Researcher: The target is a bulb-type lectin domain-containing protein from Bacteroidota: MASSMPSDIQTTSKYEVTSPKQEKIPKTVIIKTKKFKIKIDKQPNGNYLYQSWGANTKISAKPAMIISDGEVIPDGSGGNYYFEFNNNGTIYQVWRNYLTNSTKKAPYTLVVIDSNGETIVRQDAQVVKN

The starting nanobody, numbered sequentially rather than by an antibody scheme, is: QVQLVESGGGLVQAGGSLRLSCAASGSTSGIRIMGWYRQAPGKQREVVATSFRGYPPYYADSVKGRFTISRDNDKNTVDLQMNNLKPEDTADYYCRAKSFSGPYDSDDYWGQGTQVTVSS

Modeller: However plausible they seem, all the structures and binding effects here are computed, not measured.

Researcher: Indicate whether R32K in the binder raises, lowers or preserves binding.

Modeller: It is predicted to preserve it. Arg32 in CDR1 forms salt bridges with the target's Glu71 and Glu84 and rests against Ile73. Lysine keeps only the Glu84 bridge, while the binder's Tyr37 and Val47 pick up contacts with the target's Asn116, which may compensate. With no clear gain, the starting design remains the incumbent.

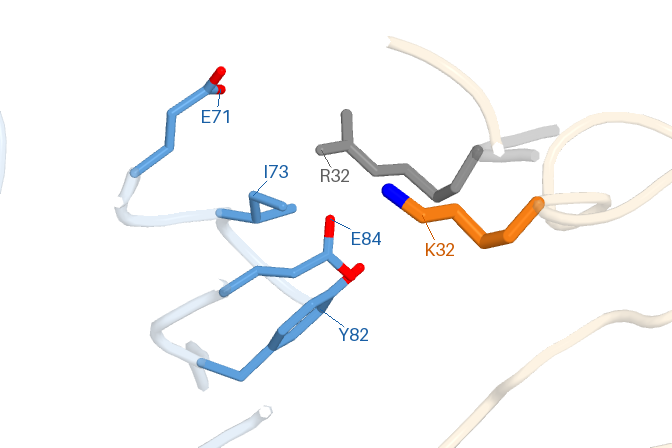
R32K, with the old side chain in gray, the new one in orange and the target's Glu71, Ile73 and Glu84 in blue. The close-ups each come from a single predicted structure, whose polar contacts are dashed; a bond that most other predictions lack is treated as absent in the text.

Researcher: Could Y104G cost the binder some of its grip?

Modeller: No, the predicted grip stays about as before. Tyr104 in CDR3 lies against the target's Arg122 and hydrogen-bonds to Asp124, whereas glycine only grazes Val111 and Arg122. Losing the whole side chain costs little, so its contacts seem dispensable in this design. The incumbent stays.

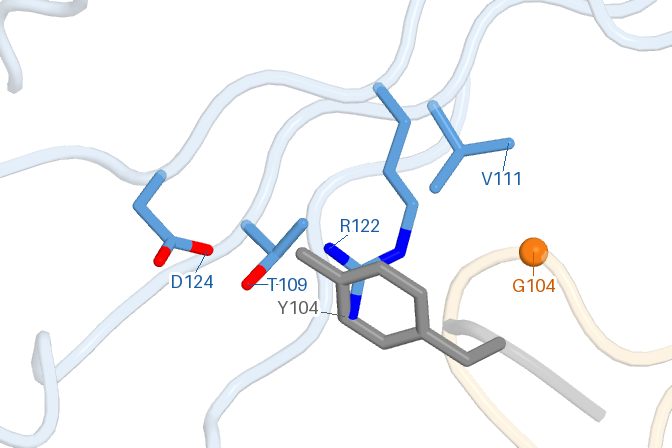
Y104G beside the target's Val111, Arg122 and Asp124.

Researcher: Does R96H make the binder bind better?

Modeller: No, it is predicted to bind worse. Arg96 in CDR3 hydrogen-bonds to the backbone of the target's Asn116 and Gly117, and histidine makes no lasting contact. Arginine's long side chain is well suited to reaching backbone carbonyls, and histidine is probably too short. We keep Arg96.

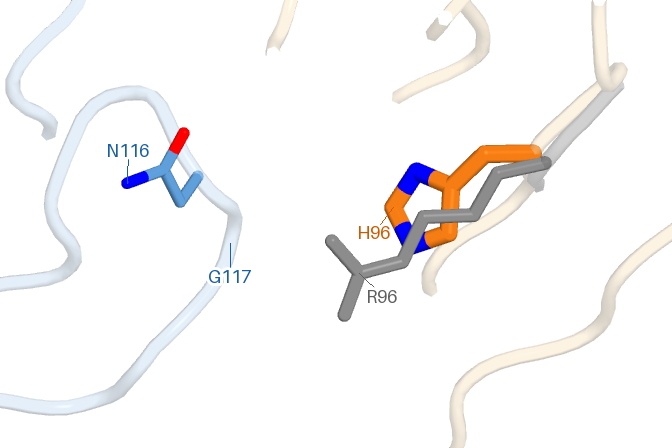
R96H with the target's Asn116 and Gly117.

Researcher: Does Y58H raise, lower or preserve binding?

Modeller: It roughly preserves it in the model. Tyr58 in CDR2 covers the target's loop residues Asn88, Gly89 and Ser115. Histidine holds on to Ser115 alone, with contacts both gained and lost elsewhere. A smaller aromatic ring appears adequate, but it doesn't displace the incumbent.

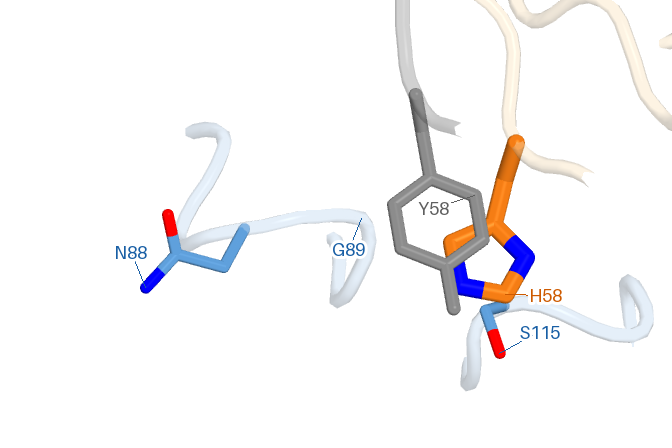
Y58H near the target's Asn88, Gly89 and Ser115.

Researcher: Might P103W loosen the binder's hold?

Modeller: Yes, the predicted hold is far weaker. Pro103 in CDR3 nestles against the target's Trp95 and Thr109, and its backbone hydrogen-bonds to Arg122. With tryptophan, the binder cannot be placed reliably on the target, so there are no new contacts to trust. The large ring may not fit, or the loop may need proline's rigidity. Proline stays.

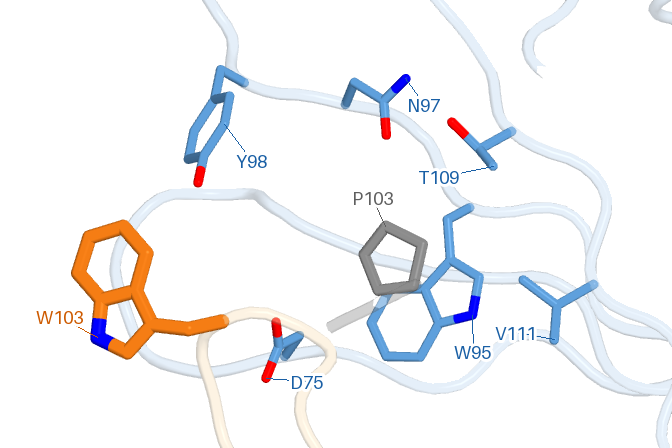
P103W laid onto the incumbent's pose, with the target's Trp95, Thr109 and Val111.

Researcher: Does S101L improve binding?

Modeller: No, computed binding stays about the same. Ser101 in CDR3 only brushes the target's Asp75 and Trp95, and leucine likewise just skims Trp95. A hydrophobic side chain helps mainly when it gets buried, and this one seems to find little to cover. The incumbent is unchanged.

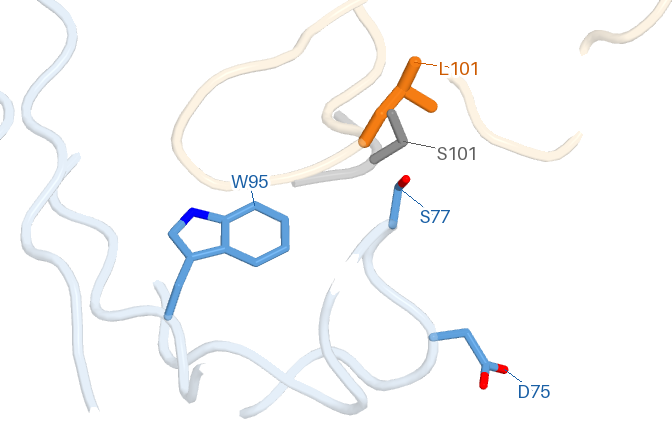
S101L alongside the target's Asp75 and Trp95.

Researcher: Tell me whether Y104E strengthens, weakens or preserves binding.

Modeller: It is expected to preserve it. Glutamate leans on the target's Arg122 as tyrosine does, but gives up the hydrogen bond to Asp124. Despite the opposite charges, no salt bridge with Arg122 appears, and the acidic Asp124 nearby could offset any attraction. We stay with Tyr104.

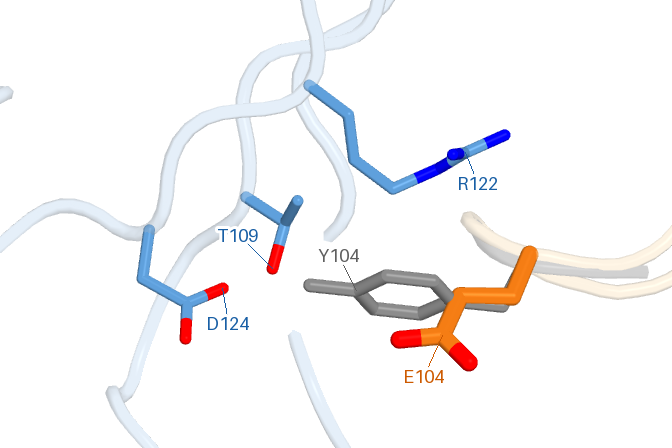
Y104E with the target's Thr109, Arg122 and Asp124.

Researcher: Could Y55F cost the binder some grip?

Modeller: No, the predicted grip tightens. Tyr55 in CDR2 hydrogen-bonds to the backbone of the target's Glu84 and touches Asn86. Phenylalanine lacks the hydroxyl and instead lies along Glu84, Phe85 and Asn86. A hydroxyl must shed water to bind, so the plain ring may settle onto this surface at less cost. The binder's Tyr37 also gains a hydrogen bond to the target's Asn116 backbone, and Arg96 a salt bridge to its Glu118. This mutant becomes the incumbent.

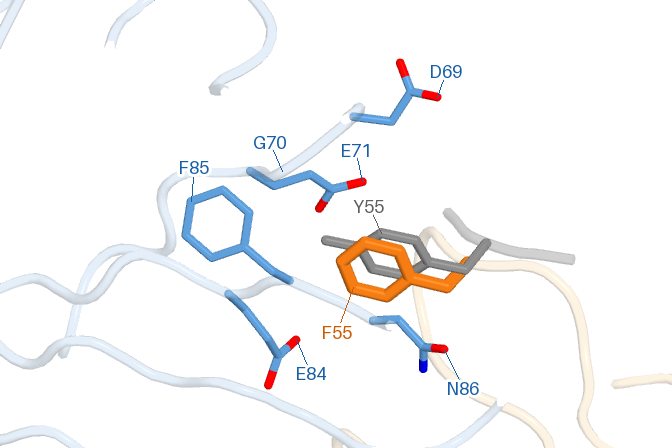
Y55F with the target's Glu84, Phe85 and Asn86.

Researcher: Does adding G54E make it bind better?

Modeller: Yes, predicted binding goes up. Gly54 in CDR2 hardly reaches the target's Glu71, while glutamate sits against it, and the binder's Tyr58 gains contact with the target's Asn88. Neighboring negative charges should repel, so the contacts don't readily explain the result. Added surface contact or a less flexible loop might outweigh the repulsion. The incumbent now carries Y55F and G54E.

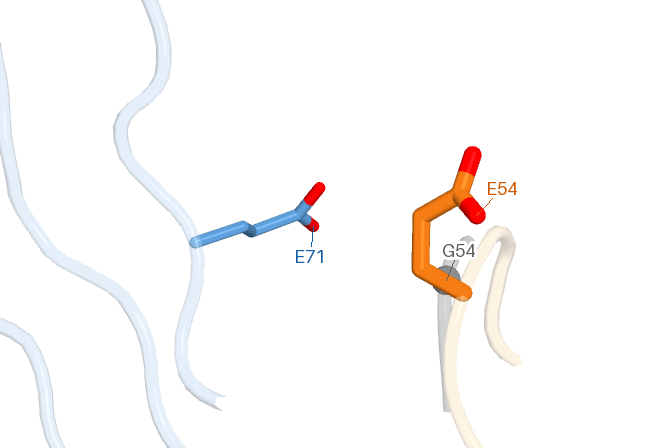
G54E next to the target's Glu71.

Researcher: Indicate whether G102T raises, lowers or preserves binding.

Modeller: It lowers it sharply in the prediction. Glycine and threonine at this CDR3 position both merely graze the target's Trp95, so direct contact doesn't account for the drop. Elsewhere, the binder's Ile33, Val47 and Phe52 lose packing against the target's Ile91, Asn116 and Gly89, respectively. Glycine may allow a backbone turn that branched threonine resists, shifting the whole binder. We keep Gly102.

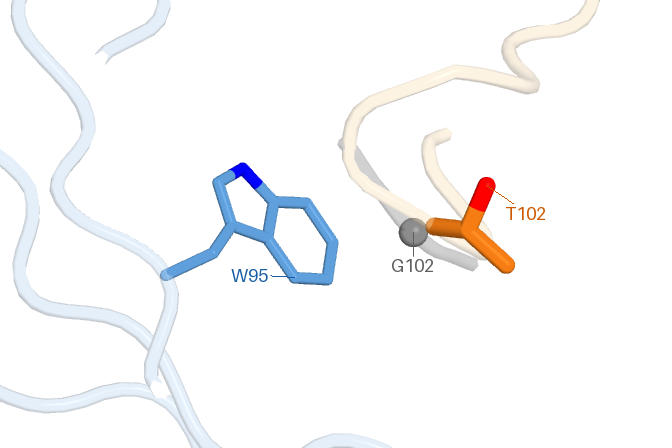
G102T near the target's Trp95.

Researcher: Could F52S weaken the binder's hold?

Modeller: Yes, the modelled hold loosens. Phe52 in CDR2 spreads over the target's Asn86, Gly89 and Ile91, while serine makes only glancing contact with Asn86. The binder's Val47 also loses its backbone hydrogen bond to the target's Asn116. A small polar side chain probably leaves the hydrophobic Ile91 poorly covered. Phe52 stays.

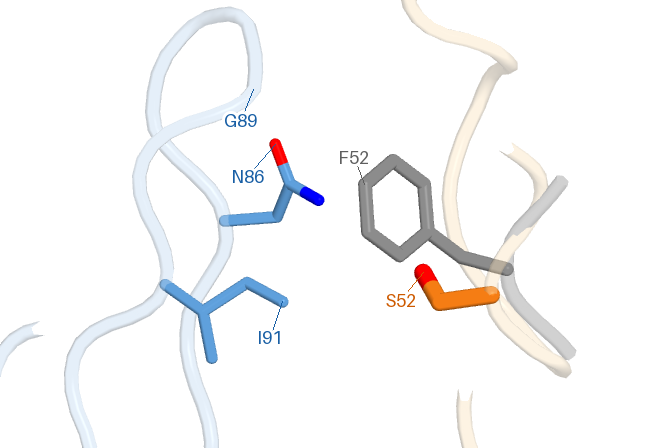
F52S with the target's Asn86, Gly89 and Ile91.

Researcher: Does the binder bind better with P103F?

Modeller: No, it is predicted to bind far worse. Proline's fit against the target's Trp95 and Thr109 gives way to a complex with no dependable arrangement. Phenylalanine might look like a natural partner for Trp95, but it fares as tryptophan does, again suggesting limited room or a need for proline's backbone shape. The incumbent stands.

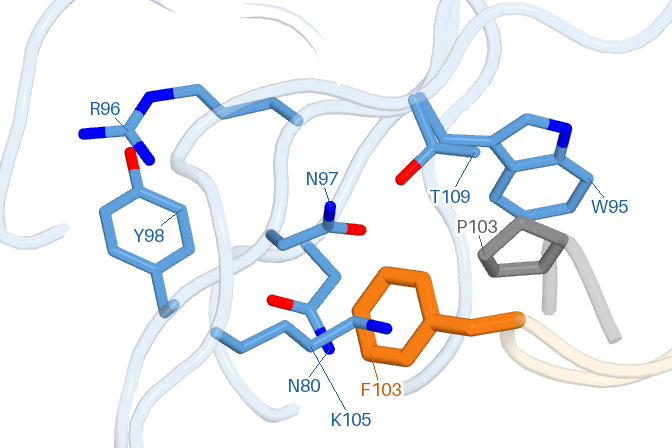
P103F laid onto the incumbent's pose, with the target's Trp95, Asn97 and Thr109.

Researcher: With Glu54 in place, does the reversion F55Y raise, lower or preserve binding?

Modeller: It lowers predicted binding. Tyrosine hydrogen-bonds to the target's Glu84 and touches Asn86 and Ile91, but lacks phenylalanine's contact with Phe85. The binder's Arg53 gains salt bridges to the target's Glu71 and Glu84, while Arg32 loses Glu71 and Ile73. So the model prefers phenylalanine with or without Glu54, even though tyrosine brings new polar contacts. We keep Phe55.

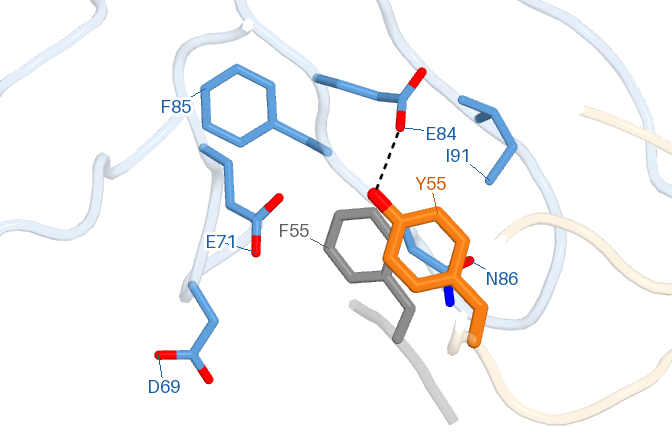
F55Y with the target's Glu71, Glu84, Phe85, Asn86 and Ile91.

Researcher: Might Y58S cost the binder some of its grip?

Modeller: Yes, the computed grip loosens greatly. Tyrosine spans the target's Asn88, Gly89 and Ser115, but serine scarcely reaches Ser115. The binder's Arg32 and Ile33 lose contacts too, and new ones elsewhere don't make up the loss. Since histidine is tolerated in the starting design, a ring that can lie against these loops may matter more than a hydroxyl. Tyr58 stays.

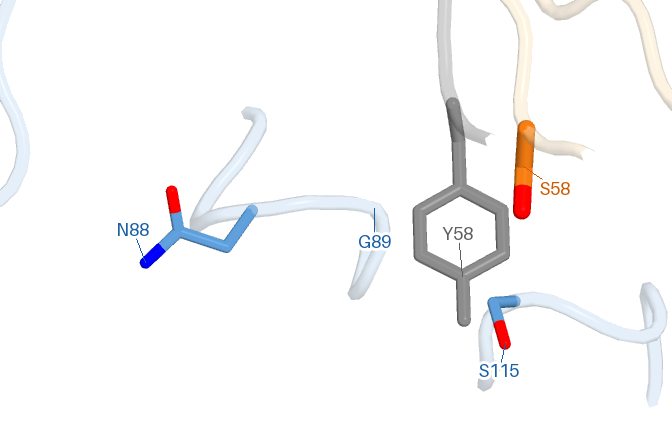
Y58S beside the target's Asn88, Gly89 and Ser115.

Researcher: Does Y104L make it bind better?

Modeller: No, predicted binding is far worse. Leucine still lies against the target's Arg122 but loses tyrosine's hydrogen bond to Asp124. That alone is a poor explanation, because glycine and glutamate lose the same bond at little cost. Those mutants come from the starting design, so the difference could lie in the background or in leucine's branched, nonpolar shape. The contacts don't settle it, and we keep Tyr104.

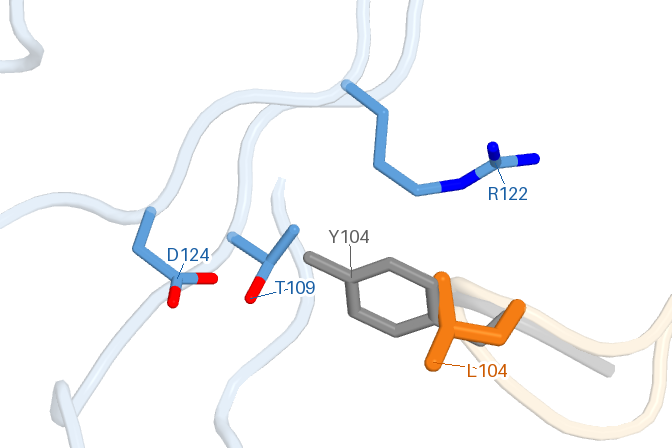
Y104L near the target's Thr109, Arg122 and Asp124.

Researcher: Indicate whether P103L raises, lowers or preserves binding.

Modeller: It lowers it steeply in the model. Where proline sits against the target's Trp95 and Thr109, leucine leaves the binder's placement uncertain, so the trouble extends beyond aromatic rings. Every replacement here is both larger than proline and freer in its backbone, so size and rigidity can't be separated. Pro103 stays.

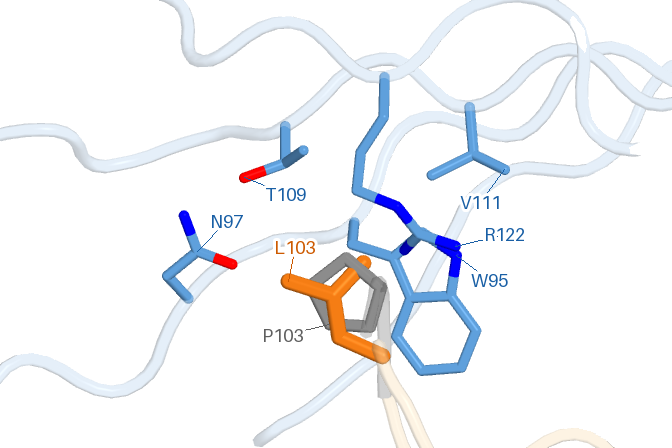
P103L laid onto the incumbent's pose, with the target's Trp95, Thr109 and Arg122.

Researcher: Which design comes out best overall?

Modeller: The incumbent with G54E and Y55F, which has a confidently modelled interface and is predicted to bind far better than the start: QVQLVESGGGLVQAGGSLRLSCAASGSTSGIRIMGWYRQAPGKQREVVATSFREFPPYYADSVKGRFTISRDNDKNTVDLQMNNLKPEDTADYYCRAKSFSGPYDSDDYWGQGTQVTVSS

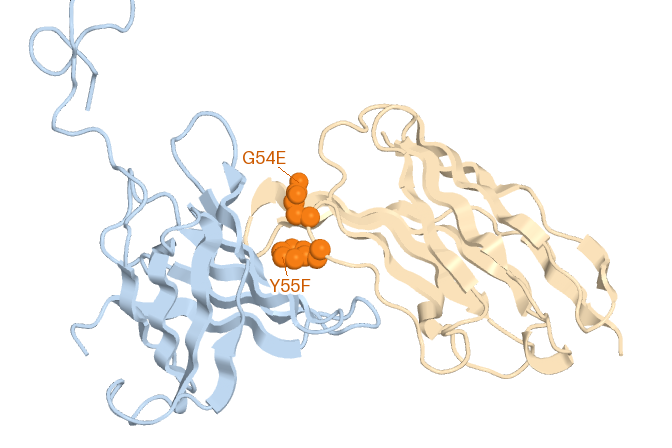
The final complex, with the target in pale blue, the binder in pale orange and the side chains changed by G54E and Y55F as orange spheres.

Researcher: What does this target want from a binder?

Modeller: The predictions favor rings in CDR2: Phe52 over the target's Asn86, Gly89 and Ile91, Phe55 along Glu84 to Asn86, and Tyr58 across Asn88, Gly89 and Ser115. They also favor glutamate over glycine at binder position 54, for unclear reasons. In CDR3, they favor the long Arg96 reaching the target's Asn116 and Gly117 backbone, and Gly102 and Pro103 beside its Trp95.

The binder's Arg32 pairs with the target's acidic Glu71 and Glu84, though lysine serves about as well in the starting design. The binder's Ile33, Tyr37, Val47 and Phe100 also make contact, but no mutation tests them.

The predictions argue against serine at binder positions 52 and 58, tyrosine at 55, histidine at 96 and leucine at 104. They argue strongly against replacing the Gly102–Pro103 pair with bulkier residues, even where, as with Gly102, a residue makes almost no contact of its own.